Client: The target is a DUF3284 domain-containing protein, with this sequence: MKAVTTLHVSAKYLFERIADKTLYDIFQTTGQELSLNELQGYSYLTKIDMYNEAQITITSVLPYSKFQYITDTADSHVTETYKFKSLAQDKVEVTFEQIEVTSNFLKAVANKITNISLGWLKKHNFKKVLKHLETGY

The starting design is a 68-residue minibinder: DSLKILKIFKKILKRMIKKLEKMLKEAKESKPKDEEEHKEYIDDLENDKEEAEEVLKEVEEAIEKAEQ

Co-folded model of the target and the binder:
């Protein structure tokens, strides 16, 4: 899944909002208060739902251009990447890309069908959250 | 079982692609009030269609191998 949108904020501002959310999530899950420079390489366990756990690994933290993490479950490996392209001092193009690899072909196809069926809703919610962050600028 | 599931997936994917093609045609023929938002909507639909077509190709190849 890939989504692209343009926001009227700086790349720095938006990157820091996404990184701050990640720091908050880590604190809520583990009790650890990390700084931005401690994120790359950090890994932790979280619950997806009542029965399933995931391991999240922050693989790339490049201020103010890229933020990437991997979510591993029993049968899937999902890489999620934010890329920030500064178009002007107060204008940024954000690309979000999600790549999923699963070990079971039938499950992989089922997941892709589900993701496409929900694709507009997921992209709409992604853009809505980002557009809301503009209001805090 | 596996083959039956794959054939069901093929049918679902073909319906999804046909629906996305119809939505794209209607969107491209409409006159938008917000050009940027309209372009993002069309881009989103095209990306969804491309993804569905790629998955359909994978499913069709799997069916072909299973029927050999």

Consultant: All structures and outcomes here are computed rather than measured, so real binding may differ.

Client: Binder M16 rests against target I116, while binder E58 touches target F105 and forms a salt bridge with K112. Tell me whether M16->Y/E58->K leaves binding better or worse.

Consultant: Far worse, by prediction, so the starting design remains the parent. The mutant has no reliable docking position. A lysine facing target K112 may be repelled, or the tyrosine may be too bulky.

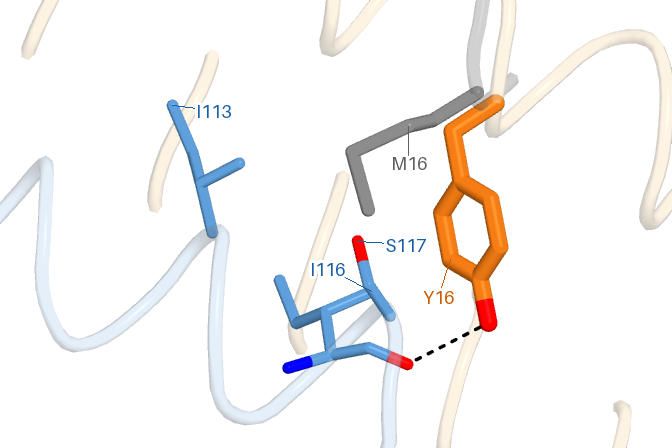
M16->Y beside target I113, I116 and S117, with the old side chain gray, the new one orange and target residues blue. Dashes in these pictures mark polar contacts in a single prediction; a bond that most other predictions lack is treated as absent in the text.

Client: Binder S2 grazes target L106, binder N47 grazes target K2 and K123, and binder V55 touches target K112. Would S2->Y/N47->F/V55->T strengthen the grip?

Consultant: Yes, predicted binding strengthens, and this becomes the parent. Y2, on the binder's first helix, lies against target L106. On its second helix, F47 meets target M1 and K2, and T55 touches target V109 and K112. Binder I12 and M16 also gain contact with target I113. The two rings plausibly bury surface that the smaller residues hardly reach, though no replacement can be credited alone.

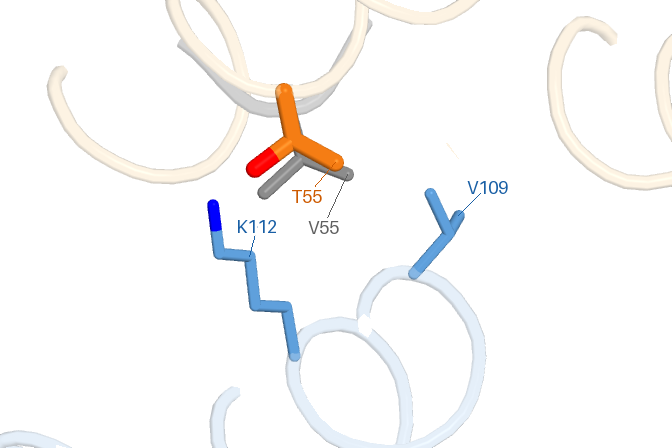
V55->T with target V109 and K112.

Client: Binder L20 brushes target I116, and binder M23 has no lasting contact. Binder E36 and E51 touch target T6 and I116, respectively. How would L20->T/M23->L/E36->L/E51->I change engagement?

Consultant: It weakens predicted engagement. I51 still meets target I116, but L36 only skims target T6, and T20 and L23 make no steady contact. The backbone hydrogen bond between binder D44 and target K123 also goes, suggesting that the second helix sits less well.

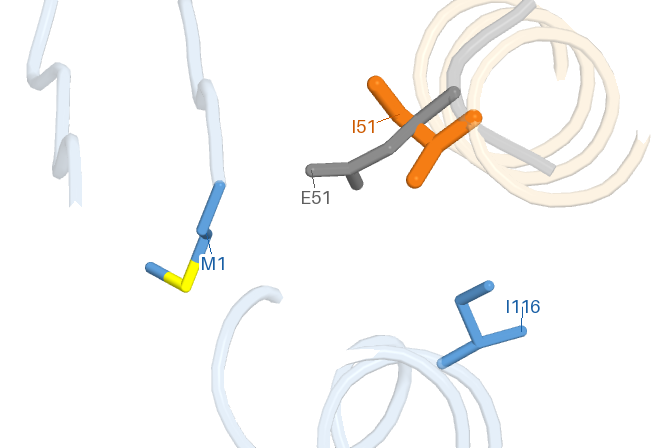
E51->I with target M1 and I116.

Client: Binder F9 nestles among target L106, V109, A110 and I113, binder M16 touches target I113 and I116, and binder M23 has no partner. Could you check whether F9->M/M16->Q/M23->L makes a stronger binder?

Consultant: An equivalent one is predicted, so the parent stays. M9 keeps the ring's hydrophobic neighbours, and L23 remains out of contact. Q16 hydrogen-bonds to target S117 and the backbone of I113, while binder E51 loses target I116. Gains and losses may cancel.

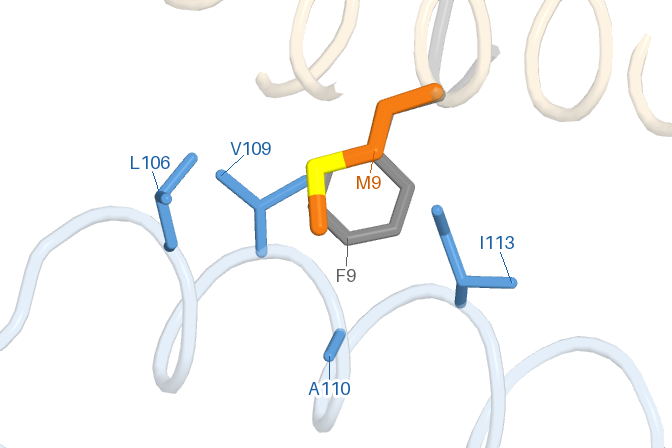
F9->M among target L106, V109, A110 and I113.

Client: Binder L6 sits against target F105 and L106, and binder A52 scarcely reaches target I116. Is binding lost with L6->F/A52->M?

Consultant: Yes, predicted binding declines sharply, with no trustworthy arrangement of the complex. Both side chains grow, so crowding against the target's helical surface is possible, but there are no contacts to confirm it.

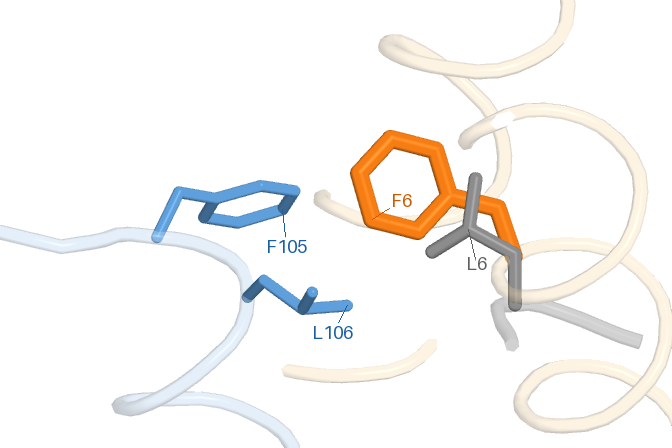
L6->F beside target F105 and L106.

Client: Binder Y2 touches target L106. Binder E40 hydrogen-bonds to target T5 and the backbone of T6, and pairs with target K127. If Y2->L/E40->D went in, would the complex be more or less stable?

Consultant: Less stable, as modelled. L2 keeps target L106, but D40 loses the hydrogen bonds and salt bridge, touching target V4 and sitting near the negative charge of target E93. In this parent, the shorter acid seems poorly placed to reach glutamate's partners.

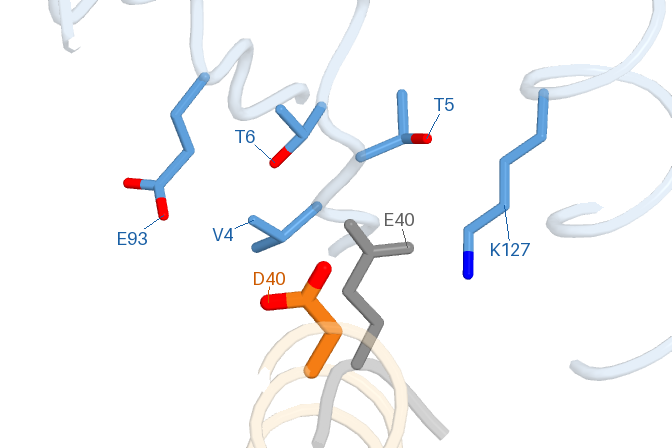
E40->D with target V4, T5, T6, E93 and K127.

Client: Binder L6 touches target F105 and L106, while binder E40, D48 and E58 form salt bridges with target K127, K123 and K112, respectively. Tell me whether L6->F/E40->D/D48->T/E58->K binds better or worse than the parent.

Consultant: Far worse in the prediction, with no credible placement on the target. Shortening, removing or reversing the acids that face those lysines probably spoils the charge pairing. L6->F and E58->K also appear in earlier mutants that fail to dock, though never alone.

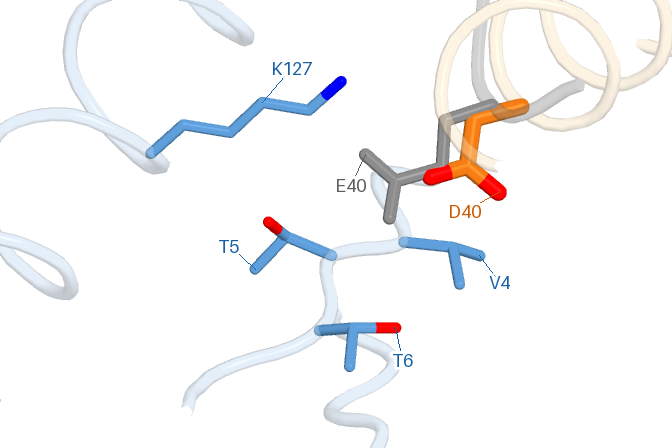
E40->D beside target V4, T5, T6 and K127.

Client: Binder E36 touches target T6, and binder T55 touches target V109 and K112. Binder D44 and D48 pair with target K127 and K123, respectively. Would E36->T/D44->E/D48->L/T55->Y tighten the grip?

Consultant: No, the expected grip is much weaker, and the docking is too uncertain to read. Leucine cannot keep the salt bridge to target K123, and tyrosine may not fit where threonine does, but either explanation is an inference.

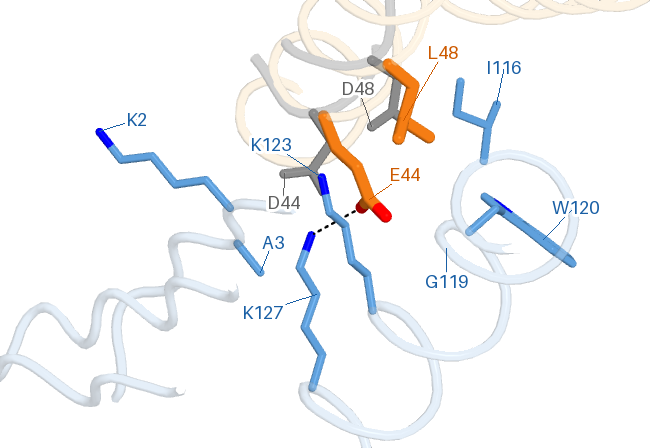
D44->E/D48->L with target residues including I116, W120, K123 and K127.

Client: Binder Y2 and V59 touch target L106 and V109, respectively. Binder E40 and D44 share target K127, with hydrogen bonds to target T5, T6 and K123 between them. How would Y2->E/E40->G/D44->L/V59->L alter engagement?

Consultant: It greatly weakens computed engagement. E2 still touches target L106, G40 holds nothing, L44 moves to target K2 and A3, and L59 shifts to target F105. Binder I5 and E51 lose their packing too. The new nonpolar contacts apparently cannot make up for the lost polar network.

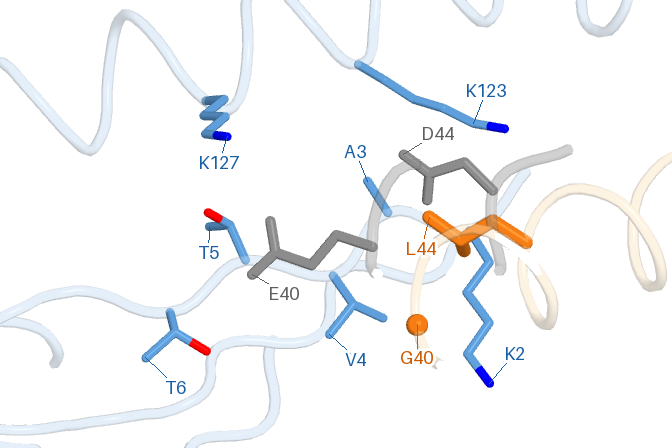
E40->G/D44->L with target K2, A3, V4, T5, T6, K123 and K127.

Client: Binder D44 has a backbone hydrogen bond with target K123 and a salt bridge with K127, while binder A52 skims target I116. Could you check whether D44->A/A52->V gives the target a stronger partner?

Consultant: A weaker one is predicted. Binder V52 and D48 now lean on target I116, but A44 keeps only its packing against target K123, and binder E40 loses its hydrogen bond to target T5. The polar links probably matter more than the added packing.

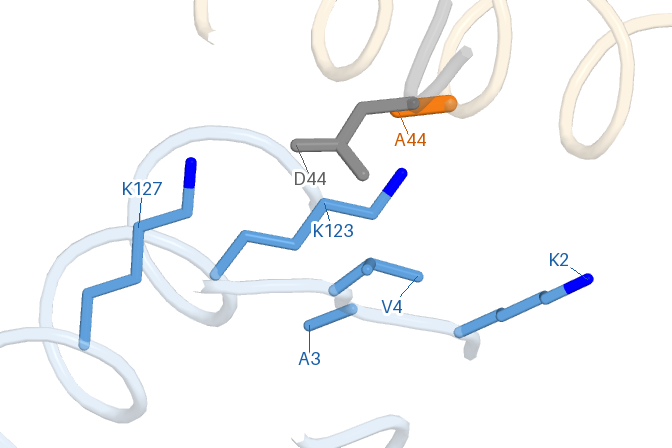
D44->A with target K2, A3, V4, K123 and K127.

Client: Binder E36 rests on target T6, and binder E51 on target I116. Is binding lost with E36->I/E51->N?

Consultant: Yes, modelled binding declines. N51 keeps target I116, but I36 has no lasting contact. Hydrogen bonds also disappear between binder E40 and target T5, and between binder D44 and target K123. As with the earlier mutant at these two positions, the disturbance seems to spread along the second helix.

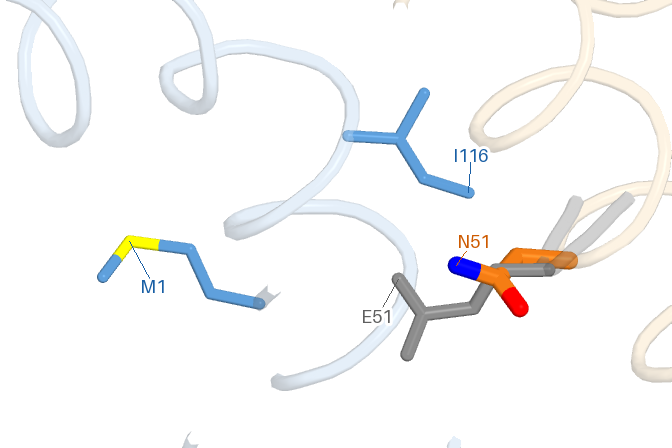
E51->N with target M1 and I116.

Client: Binder L6 meets target F105 and L106, binder L13 meets target I113, and binder E51 meets target I116. With L6->W/L13->Y/E51->F, would the complex be more or less stable?

Consultant: Much less stable, by prediction, and no dependable complex emerges. Three large rings may overfill the space against the target's helical face, even though that surface is hydrophobic.

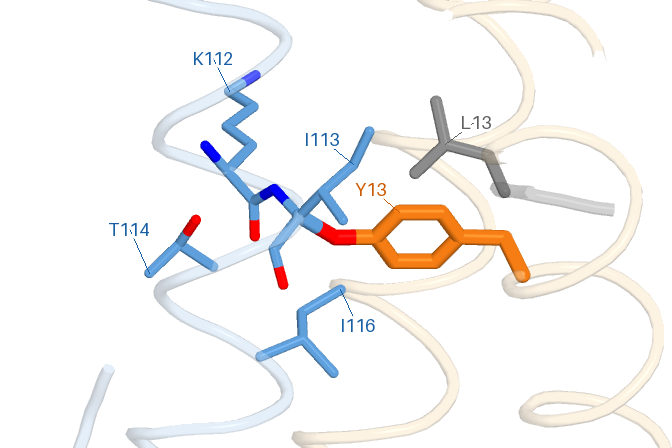
L13->Y beside target K112, I113, T114 and I116.

Client: Binder L24 makes no steady contact, while binder D44 engages target K123 and K127. Tell me whether L24->I/D44->N leaves binding better or worse.

Consultant: Far better in the prediction, and this is the new parent. N44 gives up the salt bridge but keeps its links to target K123 and adds a hydrogen bond to the backbone of target V4, in a strand. Binder F47 gains target A3. Unlike aspartate, alanine or leucine, asparagine has a side chain that both donates and accepts hydrogen bonds, which may suit exposed strand backbone. I24 stays out of contact, though it could contribute indirectly.

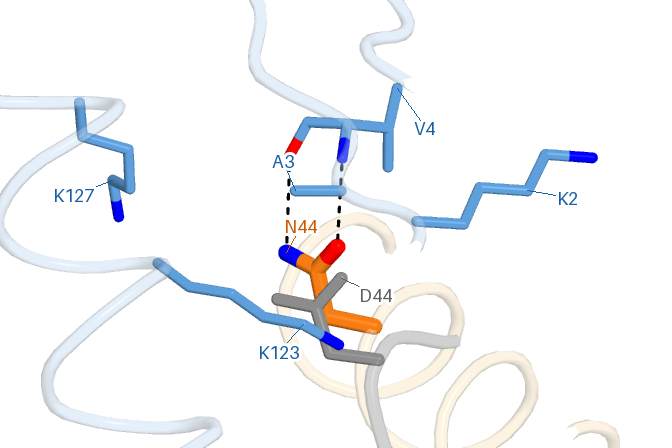
D44->N with target K2, A3, V4, K123 and K127.

Client: Binder M16 lies on target I113 and I116, binder D43 grazes target V4, and binder E51 touches target I116. Would M16->V/D43->G/E51->Q strengthen the hold?

Consultant: No, the predicted hold is much weaker. V16 and Q51 only brush the target, and G43 makes no steady contact. Binder E40 and N44 lose their hydrogen bonds to target T5 and V4, and binder F47 leaves target A3. Valine may be too short, and glycine may loosen the helix facing the strand.

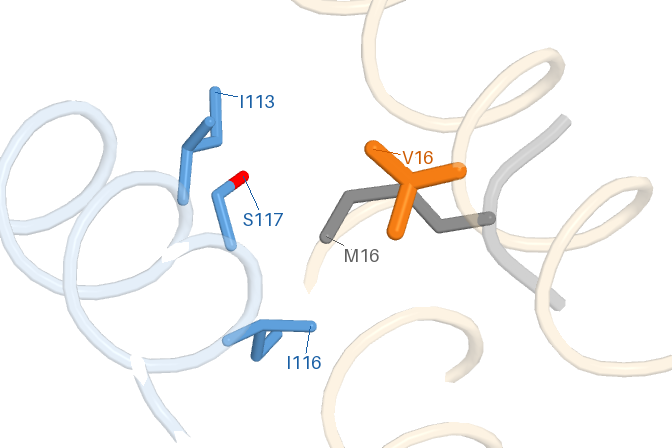
M16->V beside target I113, I116 and S117.

Client: Binder L6 and F9 cover the hydrophobic patch around target L106. Binder E40 bonds to target T5, T6 and K127, and binder F47 spans target K2, A3 and V4. How would L6->M/F9->G/E40->Y/F47->I change engagement?

Consultant: It weakens modelled engagement severely. M6 keeps leucine's contacts, but G9 merely grazes target I113, and I47 misses target A3. Y40 reaches target W120 and the backbone of K123 at the cost of glutamate's polar links. Binder E37 and Y41 gain contacts, while E36 and T55 lose some. Since methionine is tolerated at binder position 9, removing that side chain altogether is a likely contributor.

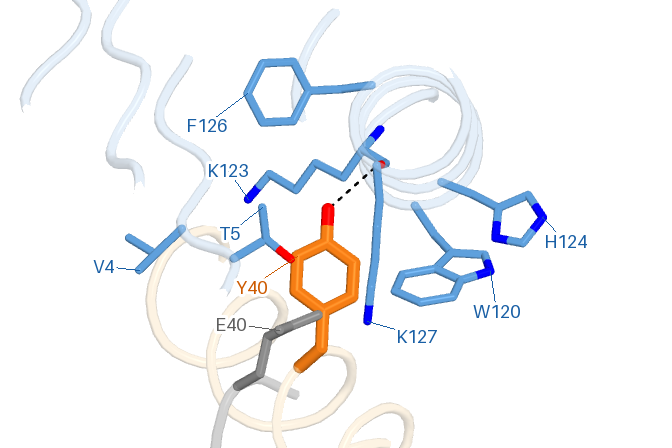
E40->Y with target residues including V4, T5, W120, K123 and K127.

Client: Binder M16 touches target I113 and I116, and binder K19 has no steady partner. Binder E40 bonds to target T5, T6 and K127, and binder D43 skims target V4. Could you check whether M16->Q/K19->G/E40->D/D43->T makes a stronger partner?

Consultant: Yes, a stronger one is predicted, and these replacements are kept. Q16 again hydrogen-bonds to target S117 and the backbone of I113, as binder E51 leaves target I116. D40 loses the salt bridge but hydrogen-bonds to both side chain and backbone of target T6. T43 settles on target V4, and G19 makes no contact. Earlier, M16->Q appears in a neutral mutant and E40->D in weaker ones, so context seems to matter. Binder T43 and N44 may position the shorter acid against the strand.

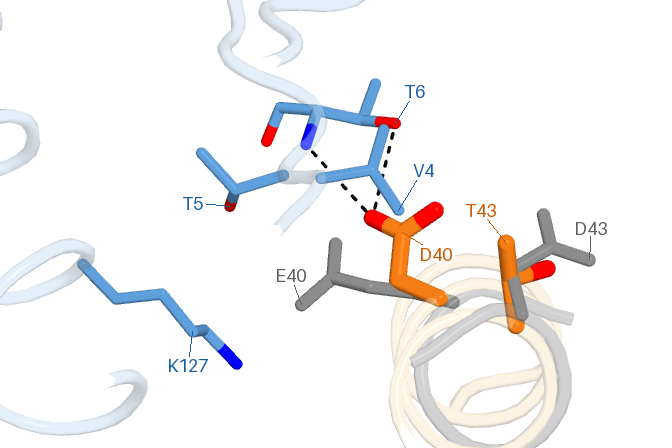
E40->D/D43->T with target V4, T5, T6 and K127.

Client: Which design is best overall?

Consultant: That last mutant, which has a confidently modelled interface and far better predicted binding than the start. It carries S2->Y/M16->Q/K19->G/L24->I/E40->D/D43->T/D44->N/N47->F/V55->T and reads: DYLKILKIFKKILKRQIKGLEKMIKEAKESKPKDEEEHKDYITNLEFDKEEAEETLKEVEEAIEKAEQ

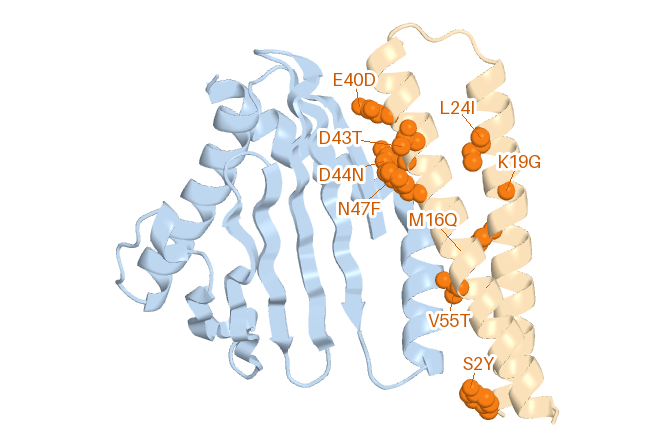
The whole final complex, with the target pale blue, the binder pale orange and side chains that differ from the start as orange spheres.

Client: What does this target want from a binder?

Consultant: The predictions favor hydrophobic cover for the target's helical patch of F105, L106, V109, A110 and I113. Binder Y2, I5, L6, F9, I12 and L13 supply it, helped by T55, V59 and A62. Position 9 appears to need a substantial nonpolar side chain, while glutamine at 16 adds hydrogen bonds at the edge.

Along the target strand from K2 to T6, they favor binder asparagine at 44, an aromatic ring at 47, threonine at 43 and an acid at 40 whose best length seems to depend on its neighbours. Binder E36, D48 and E58 pair with target K91, K123 and K112, respectively.

They disfavor large rings at binder positions 6, 13, 16 and 55, glycine at 9, 40 or 43, nonpolar residues at 36 or 44, and loss of the acids at 48 and 58. Every mutant combines replacements, so each of these preferences remains an inference.